The target was the bulb-type lectin domain of the putative G-type lectin S-receptor-like serine/threonine-protein kinase At1g61610, from Arabidopsis thaliana.

Target sequence: SNSFTRNHTIREGDSLISEDESFELGFFTPKNSTLRYVGIWYKNIEPQTVVWVANREKPLLDHKGALKIADDGNLVIVNGQNETIWSTNVEPESNNTVAVLFKTGDLVLCSDSDRRKWYWES

Starting nanobody (VHH), numbered sequentially rather than by an antibody scheme: EVQLVESGGGLVQPGRSLTLSCAASGFTFSTYIMGWYRQAPGKQRELVAAIVKSTGMSADSVKGRFTISRDNAKNSIYLQMNSLRPEDTALYYCARLPPFDPDEDIVWGQGTQVTVSS

Here is the predicted structure of the unmutated complex.
Amino acid sequence: SNSFTRNHTIREGDSLISEDESFELGFFTPKNSTLRYVGIWYKNIEPQTVVWVANREKPLLDHKGALKIADDGNLVIVNGQNETIWSTNVEPESNNTVAVLFKTGDLVLCSDSDRRKWYWES
Amino acid sequence: EVQLVESGGGLVQPGRSLTLSCAASGFTFSTYIMGWYRQAPGKQRELVAAIVKSTGMSADSVKGRFTISRDNAKNSIYLQMNSLRPEDTALYYCARLPPFDPDEDIVWGQGTQVTVSS
Repeated sequence: SNSFTRNHTIREGDSLISEDESFELGFFTPKNSTLRYVGIWYKNIEPQTVVWVANREKPLLDHKGALKIADDGNLVIVNGQNETIWSTNVEPESNNTVAVLFKTGDLVLCSDSDRRKWYWES
Repeated sequence: EVQLVESGGGLVQPGRSLTLSCAASGFTFSTYIMGWYRQAPGKQRELVAAIVKSTGMSADSVKGRFTISRDNAKNSIYLQMNSLRPEDTALYYCARLPPFDPDEDIVWGQGTQVTVSS
């Protein structure tokens, strides 16, 4: 799947895959680190080549994080105690939003009813 | 040469506090993520706290009791340890964590022993 809405939560082991299967979004630990991040990388390139990181300034310290759409429609990362550690911090016109991973490697938060209406992009 | 030198460990009674210090040299201190790890006998080394720029985070096992901080002018990080318990007994390591570029390794200090005992 290349998108998700409020009815789905991305956790450890889950991912989004762009429609052309070039990019993957999920949880990772950088080489030679013990910190956990959400990012986008080239799906079929080794070694893992990360092109974007969401929670660069506030890593997770364990594997209990989740990526989800909050009640206000923002895309957020929460830790194992359900505290928000990262957010798109936008004001969507409604909370009916969708996160979409495009074949360009961009992650976009947009209206689910009109996907041409972009609220945020990576 | 990159160096991390821990200090402040010792023997303390349960319920007391202790502050660990780590002095860093040989690199541009303010640009690196820094952390405190600990290793108890027979256990794997575990992350207890990390700091990105000025934002400190503590592992669940020590949340509310241990706080990491940094002073870029002194090239130092600190670990404030409150309400110490016998299970906190361990060798505590300062660490410099690499950026997202995979060409760098974690740099470890020599460690400072903390023993919590009656």

All structures and changes in binding described here were predicted by a computational model, not measured.

The first mutant was p.Met57Tyr + p.Ile106Pro, and its predicted bond with the target was far weaker than that of the starting design. In the binder's CDR2, Met57 had rested against target residues Lys58, Pro59 and Leu61, while Ile106 in CDR3 had touched the target's Asn32. The mutant could not be placed reliably on the target, so there were no new contacts to interpret. A rigid ring may have fitted poorly where flexible methionine had been, or proline may have distorted CDR3. The starting design remained the current lead.

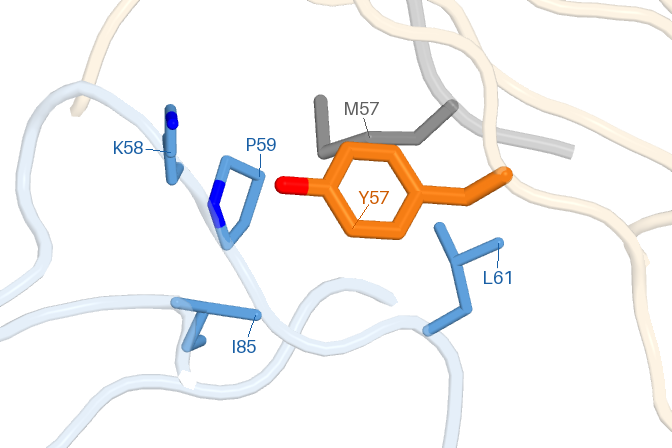
The p.Met57Tyr site with target Lys58, Pro59, Leu61 and Ile85, showing the old side chain in gray, the new one in orange and target residues in blue. Dashes in these pictures mark polar contacts in a single prediction; the text goes by what most predictions agree on, which may be fewer bonds.

Compared with the current lead, p.Met57Ala + p.Leu97Phe + p.Pro98Ala was predicted to reduce affinity. The short alanine at binder position 57 still reached the target's Leu61 but gave up Lys58 and Pro59. In CDR3, Phe97 met the target's Leu35 as leucine had, while Ala98 lost proline's contact with target Asn32. The binder's Tyr37 also sat less snugly against target Thr34. Contacts gained elsewhere apparently did not make up for these losses, and the mutations were dropped.

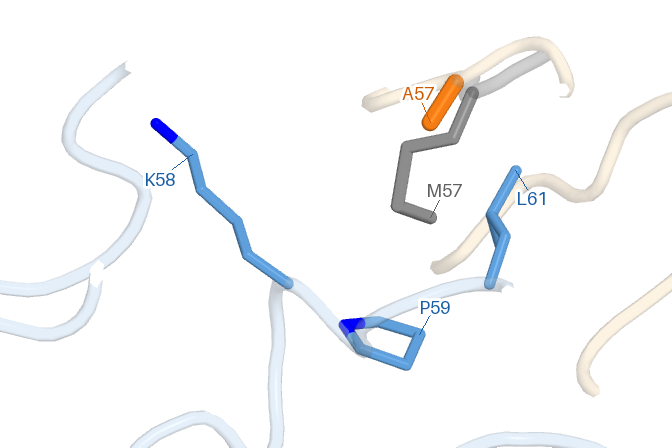
The p.Met57Ala site beside target Lys58, Pro59 and Leu61.

In terms of predicted binding, p.Ile33Met + p.Lys53Thr + p.Pro102Tyr was a large step backward, leaving the current lead in place. The binder's Lys53 had formed a salt bridge with target Glu57, which the short, uncharged threonine only grazed. Binder Met33 added target Pro59 to its contact with Leu35, but Tyr102 lost proline's contact with target Lys31. Binder Thr55, Leu97 and Pro98 lost contacts too, although Asp101 gained a salt bridge to target Arg56. Removing the lysine's charge was one plausible cause among several.

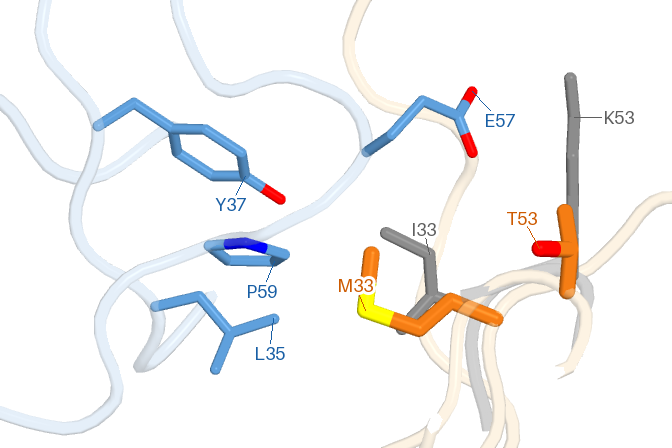
The p.Ile33Met + p.Lys53Thr sites with target Leu35, Tyr37, Glu57 and Pro59.

Here is what p.Pro99Asp + p.Phe100Val did to the binder: it raised predicted affinity. Binder Pro99 had made no lasting contact, whereas aspartate formed a salt bridge with the target's Arg56. Next door, Phe100 had lain against target Pro30, Tyr37, Val53 and Arg56. Valine left the arginine, kept the others and added target Phe28. A compact hydrophobic side chain may have suited this patch while leaving the arginine accessible to an acidic partner. Both mutations entered the current lead.

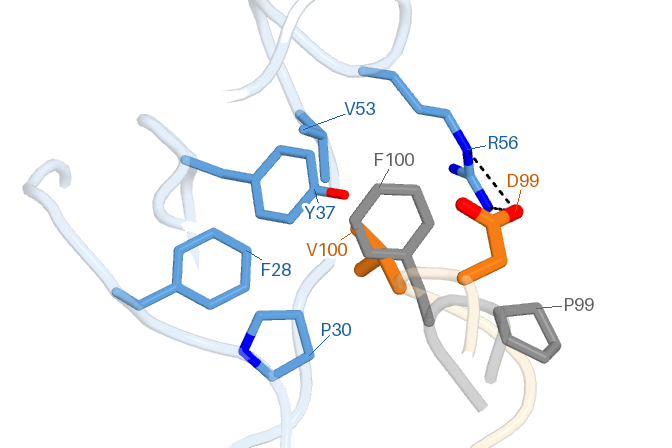
The p.Pro99Asp + p.Phe100Val sites with target Phe28, Pro30, Tyr37, Val53 and Arg56.

Computed affinity after p.Glu104Asp + p.Ile106Met stood about level with that of the current lead. Binder Glu104 had only brushed target Lys31 and Asn32, and Asp104 made a backbone hydrogen bond to Asn32. Methionine at binder position 106 stayed at the fringe, as isoleucine had. In the framework, Asp60 gained a hydrogen bond to target Gln81, while Lys63 lost a salt bridge to target Glu83. Gains and losses may have cancelled, and neither mutation was kept.

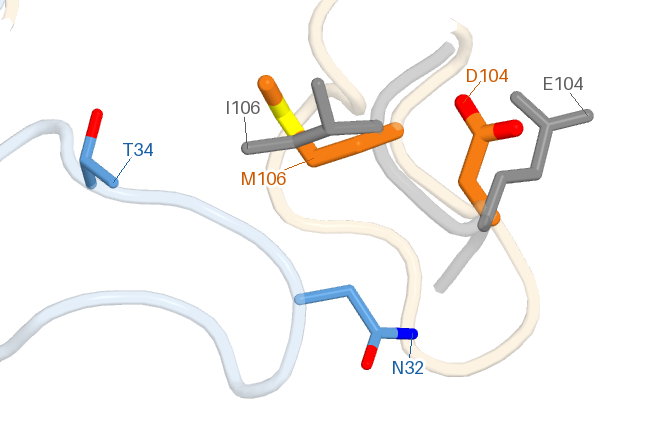
The p.Glu104Asp + p.Ile106Met sites with target Asn32 and Thr34.

In the p.Asp99Pro + p.Val100Phe + p.Ile106Pro mutant, the modelled bond with the target was far weaker than in the current lead. Restoring the original residues at binder positions 99 and 100 removed the salt bridge to target Arg56 and put the phenyl ring back against that arginine. Binder Pro106 made fuller contact with target Asn32 than isoleucine had, while Pro98 lost target Ser33. Undoing the earlier gain probably explained part of the drop, and the new proline may have added strain. The mutant was discarded.

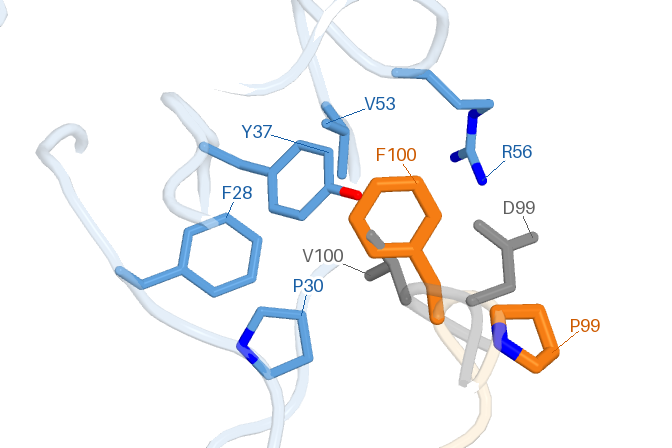
The p.Asp99Pro + p.Val100Phe sites with target Phe28, Pro30, Tyr37, Val53 and Arg56.

Relative to the current lead, p.Val100Phe + p.Ile106Asp was predicted to reduce affinity sharply, and it was not carried forward. Binder Phe100 again leaned on target Arg56, and Asp99, though still present, lost its salt bridge to that residue. This suggested that the bulky ring interfered with the charge pair. However, binder Asp106, which only skimmed target Asn32, could have shared the blame. Binder Leu47 and Lys53 also lost their close fit against target Leu61 and Glu57, respectively.

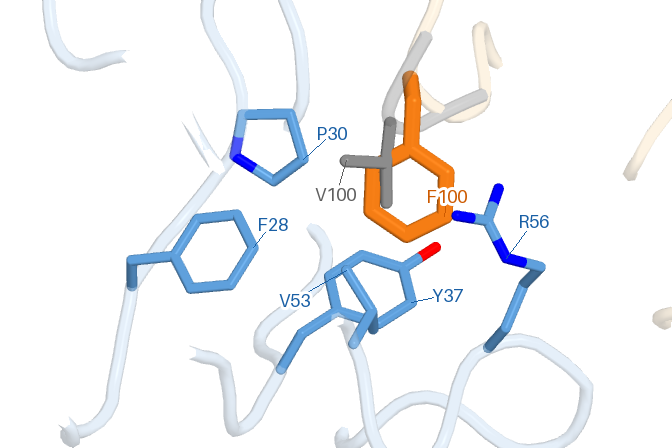
The p.Val100Phe site among target Phe28, Pro30, Tyr37, Val53 and Arg56.

For predicted binding, p.Leu97Ile + p.Glu104Asp was a slight improvement, and this mutant became the current lead. Binder Ile97 preserved leucine's hydrophobic contact with target Leu35. Asp104 turned a glancing contact into a backbone hydrogen bond with target Asn32, while binder Pro98 slipped away from target Ser33. Since p.Glu104Asp had already appeared in a neutral mutant, isoleucine's branched shape may have supplied the small gain, though the contacts did not show how.

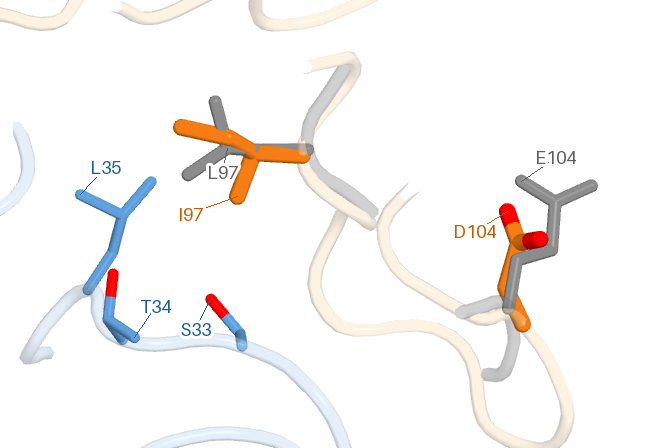
The p.Leu97Ile + p.Glu104Asp sites with target Ser33, Thr34 and Leu35.

What p.Ile97Met + p.Pro98Val did was lower the binder's expected affinity, so the current lead stayed. Binder Met97 still met target Leu35, and Val98 kept proline's contact with target Asn32 while adding contact and a backbone hydrogen bond with Ser33. Other contacts appeared as well, although binder Val100 lost target Phe28. The contacts alone did not explain the decline. Replacing proline and a branched residue may have left CDR3 more flexible and costlier to hold in place.

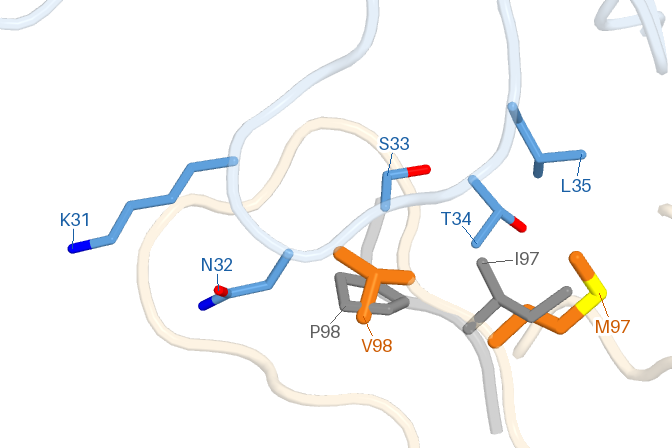
The p.Ile97Met + p.Pro98Val sites along the target loop from Lys31 to Leu35.

Predicted affinity after p.Ser58Leu + p.Ile97Asn fell far below that of the current lead, and both mutations were dropped. At binder position 58, leucine hardly reached target Leu61, just like serine. Binder Asn97 still lay against target Leu35, but offered a polar amide to a greasy side chain, a likely mismatch. Its neighbours suffered too: Asp99 lost its salt bridge to target Arg56, and Val100 lost target Phe28.

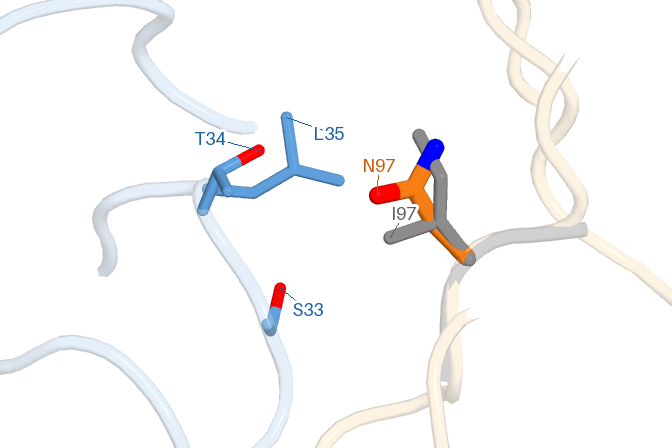
The p.Ile97Asn site with target Ser33, Thr34 and Leu35.

In the p.Thr31Asn + p.Asp104Glu mutant, the computed bond with the target was about as strong as in the current lead, which was retained. Binder position 31 made no persistent contact with either side chain. Glu104 kept the backbone hydrogen bond to target Asn32, so the length of this acid seemed to matter little. That also pointed to Ile97 as the likelier source of the earlier slight gain.

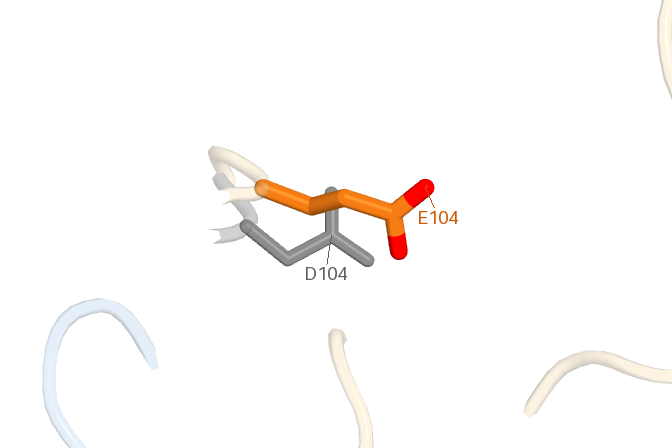
The p.Asp104Glu site, with no target residue near enough to be drawn.

Compared with the current lead, p.Pro102Glu + p.Asp105Pro + p.Ile106Met was predicted to enhance affinity, and all three mutations were carried forward. Their own contacts did not explain why. Binder position 102 had no stable partner before or after, Pro105 gave up aspartate's hydrogen bond to target Asn32, and Met106 only brushed target Asn32 and Ser33. Nearby, however, binder Asp103 gained a backbone hydrogen bond to target Asn32, and Ile97 reached target Ser33. The mutations may have acted together by settling CDR3 into a better shape.

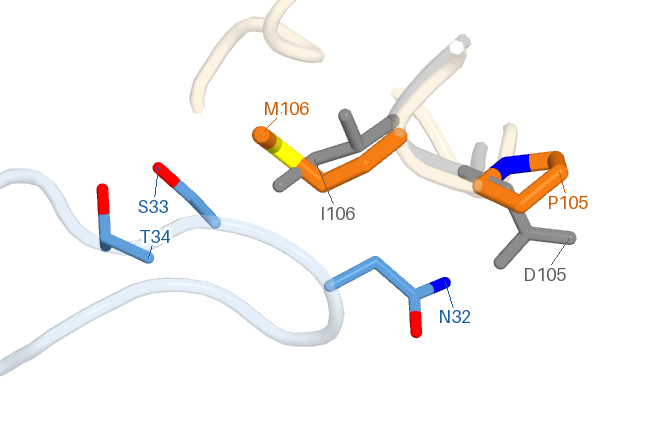
The p.Asp105Pro + p.Ile106Met sites with target Asn32, Ser33 and Thr34.

In terms of modelled binding, p.Ala50Val + p.Asp99Glu was neither a clear gain nor a clear loss, and the current lead stood. Binder Val50 nestled against target Leu35 and Leu61, which alanine had scarcely reached. The longer Glu99, despite having the same charge as aspartate, lost the salt bridge to target Arg56. Better hydrophobic contact may have offset the missing charge pair, though neither mutation was tested alone.

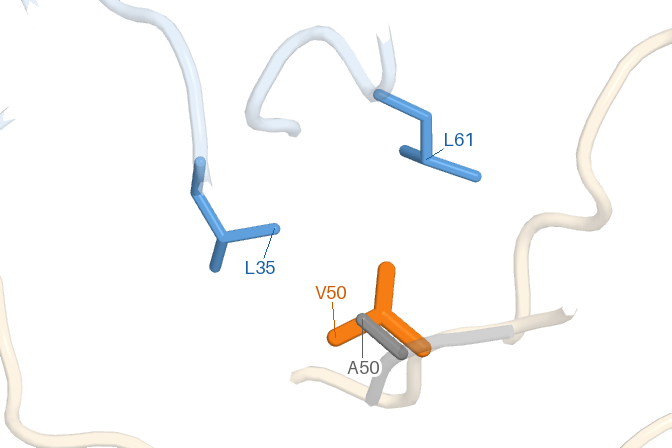
The p.Ala50Val site with target Leu35 and Leu61.

The effect of p.Met57Ala + p.Val100Phe + p.Asp103Gly was to lower predicted affinity, and the mutant was set aside. Binder Ala57 again lost target Lys58 and Pro59, and Gly103 lost the backbone hydrogen bond to target Asn32. With Phe100 back against target Arg56, the binder's Asp99 and Asp101 both lost their salt bridges to it. This fitted the idea of a ring crowding the arginine, although any of the three mutations could have contributed.

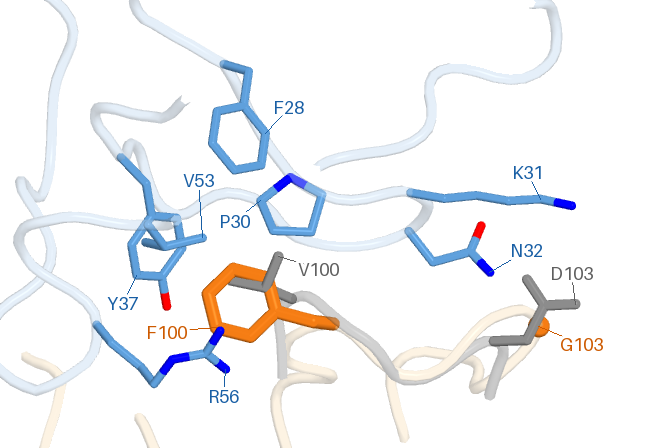
The p.Val100Phe + p.Asp103Gly sites with target Phe28, Pro30, Lys31, Asn32, Tyr37, Val53 and Arg56.

The best design overall therefore carried p.Leu97Ile + p.Pro99Asp + p.Phe100Val + p.Pro102Glu + p.Glu104Asp + p.Asp105Pro + p.Ile106Met, all in CDR3. It was predicted to bind far better than the starting nanobody, and its interface was modelled with confidence.

Final sequence: EVQLVESGGGLVQPGRSLTLSCAASGFTFSTYIMGWYRQAPGKQRELVAAIVKSTGMSADSVKGRFTISRDNAKNSIYLQMNSLRPEDTALYYCARIPDVDEDDPMVWGQGTQVTVSS

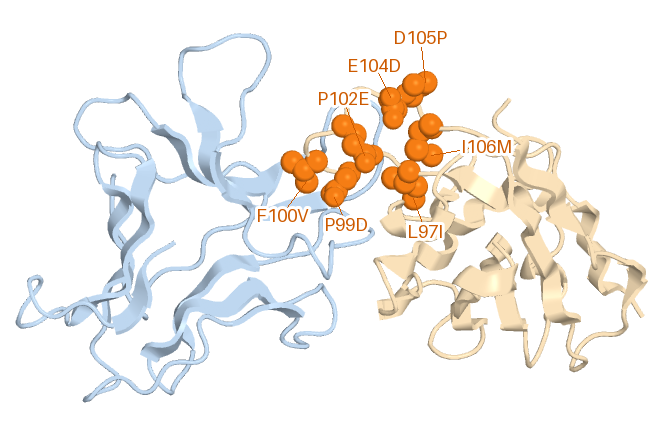
The final complex, with the target in pale blue, the binder in pale orange and side chains that differ from the start as orange spheres.

Because mutations always came in groups, this target's preferences at single positions remained inferences. In CDR3, the predictions favored a branched hydrophobic residue at 97 against target Leu35, proline at 98, and a compact valine at 100 on the patch formed by target Phe28, Pro30, Tyr37 and Val53. They also favored aspartates at binder positions 99 and 101 to pair with target Arg56, and a loop shape that let positions 103 and 104 form backbone hydrogen bonds with target Asn32.

Outside CDR3, they favored keeping the binder's positive Lys53 opposite target Glu57 and its long, flexible Met57 across target Lys58, Pro59 and Leu61, supported by binder Ile33, Tyr37, Leu47, Val52 and Thr55. The binder changes to avoid, judging by the mutants predicted to bind less well, were phenylalanine at 100, a polar residue at 97, alanine or tyrosine at 57, loss of Lys53 or Pro98, and proline or aspartate at 106.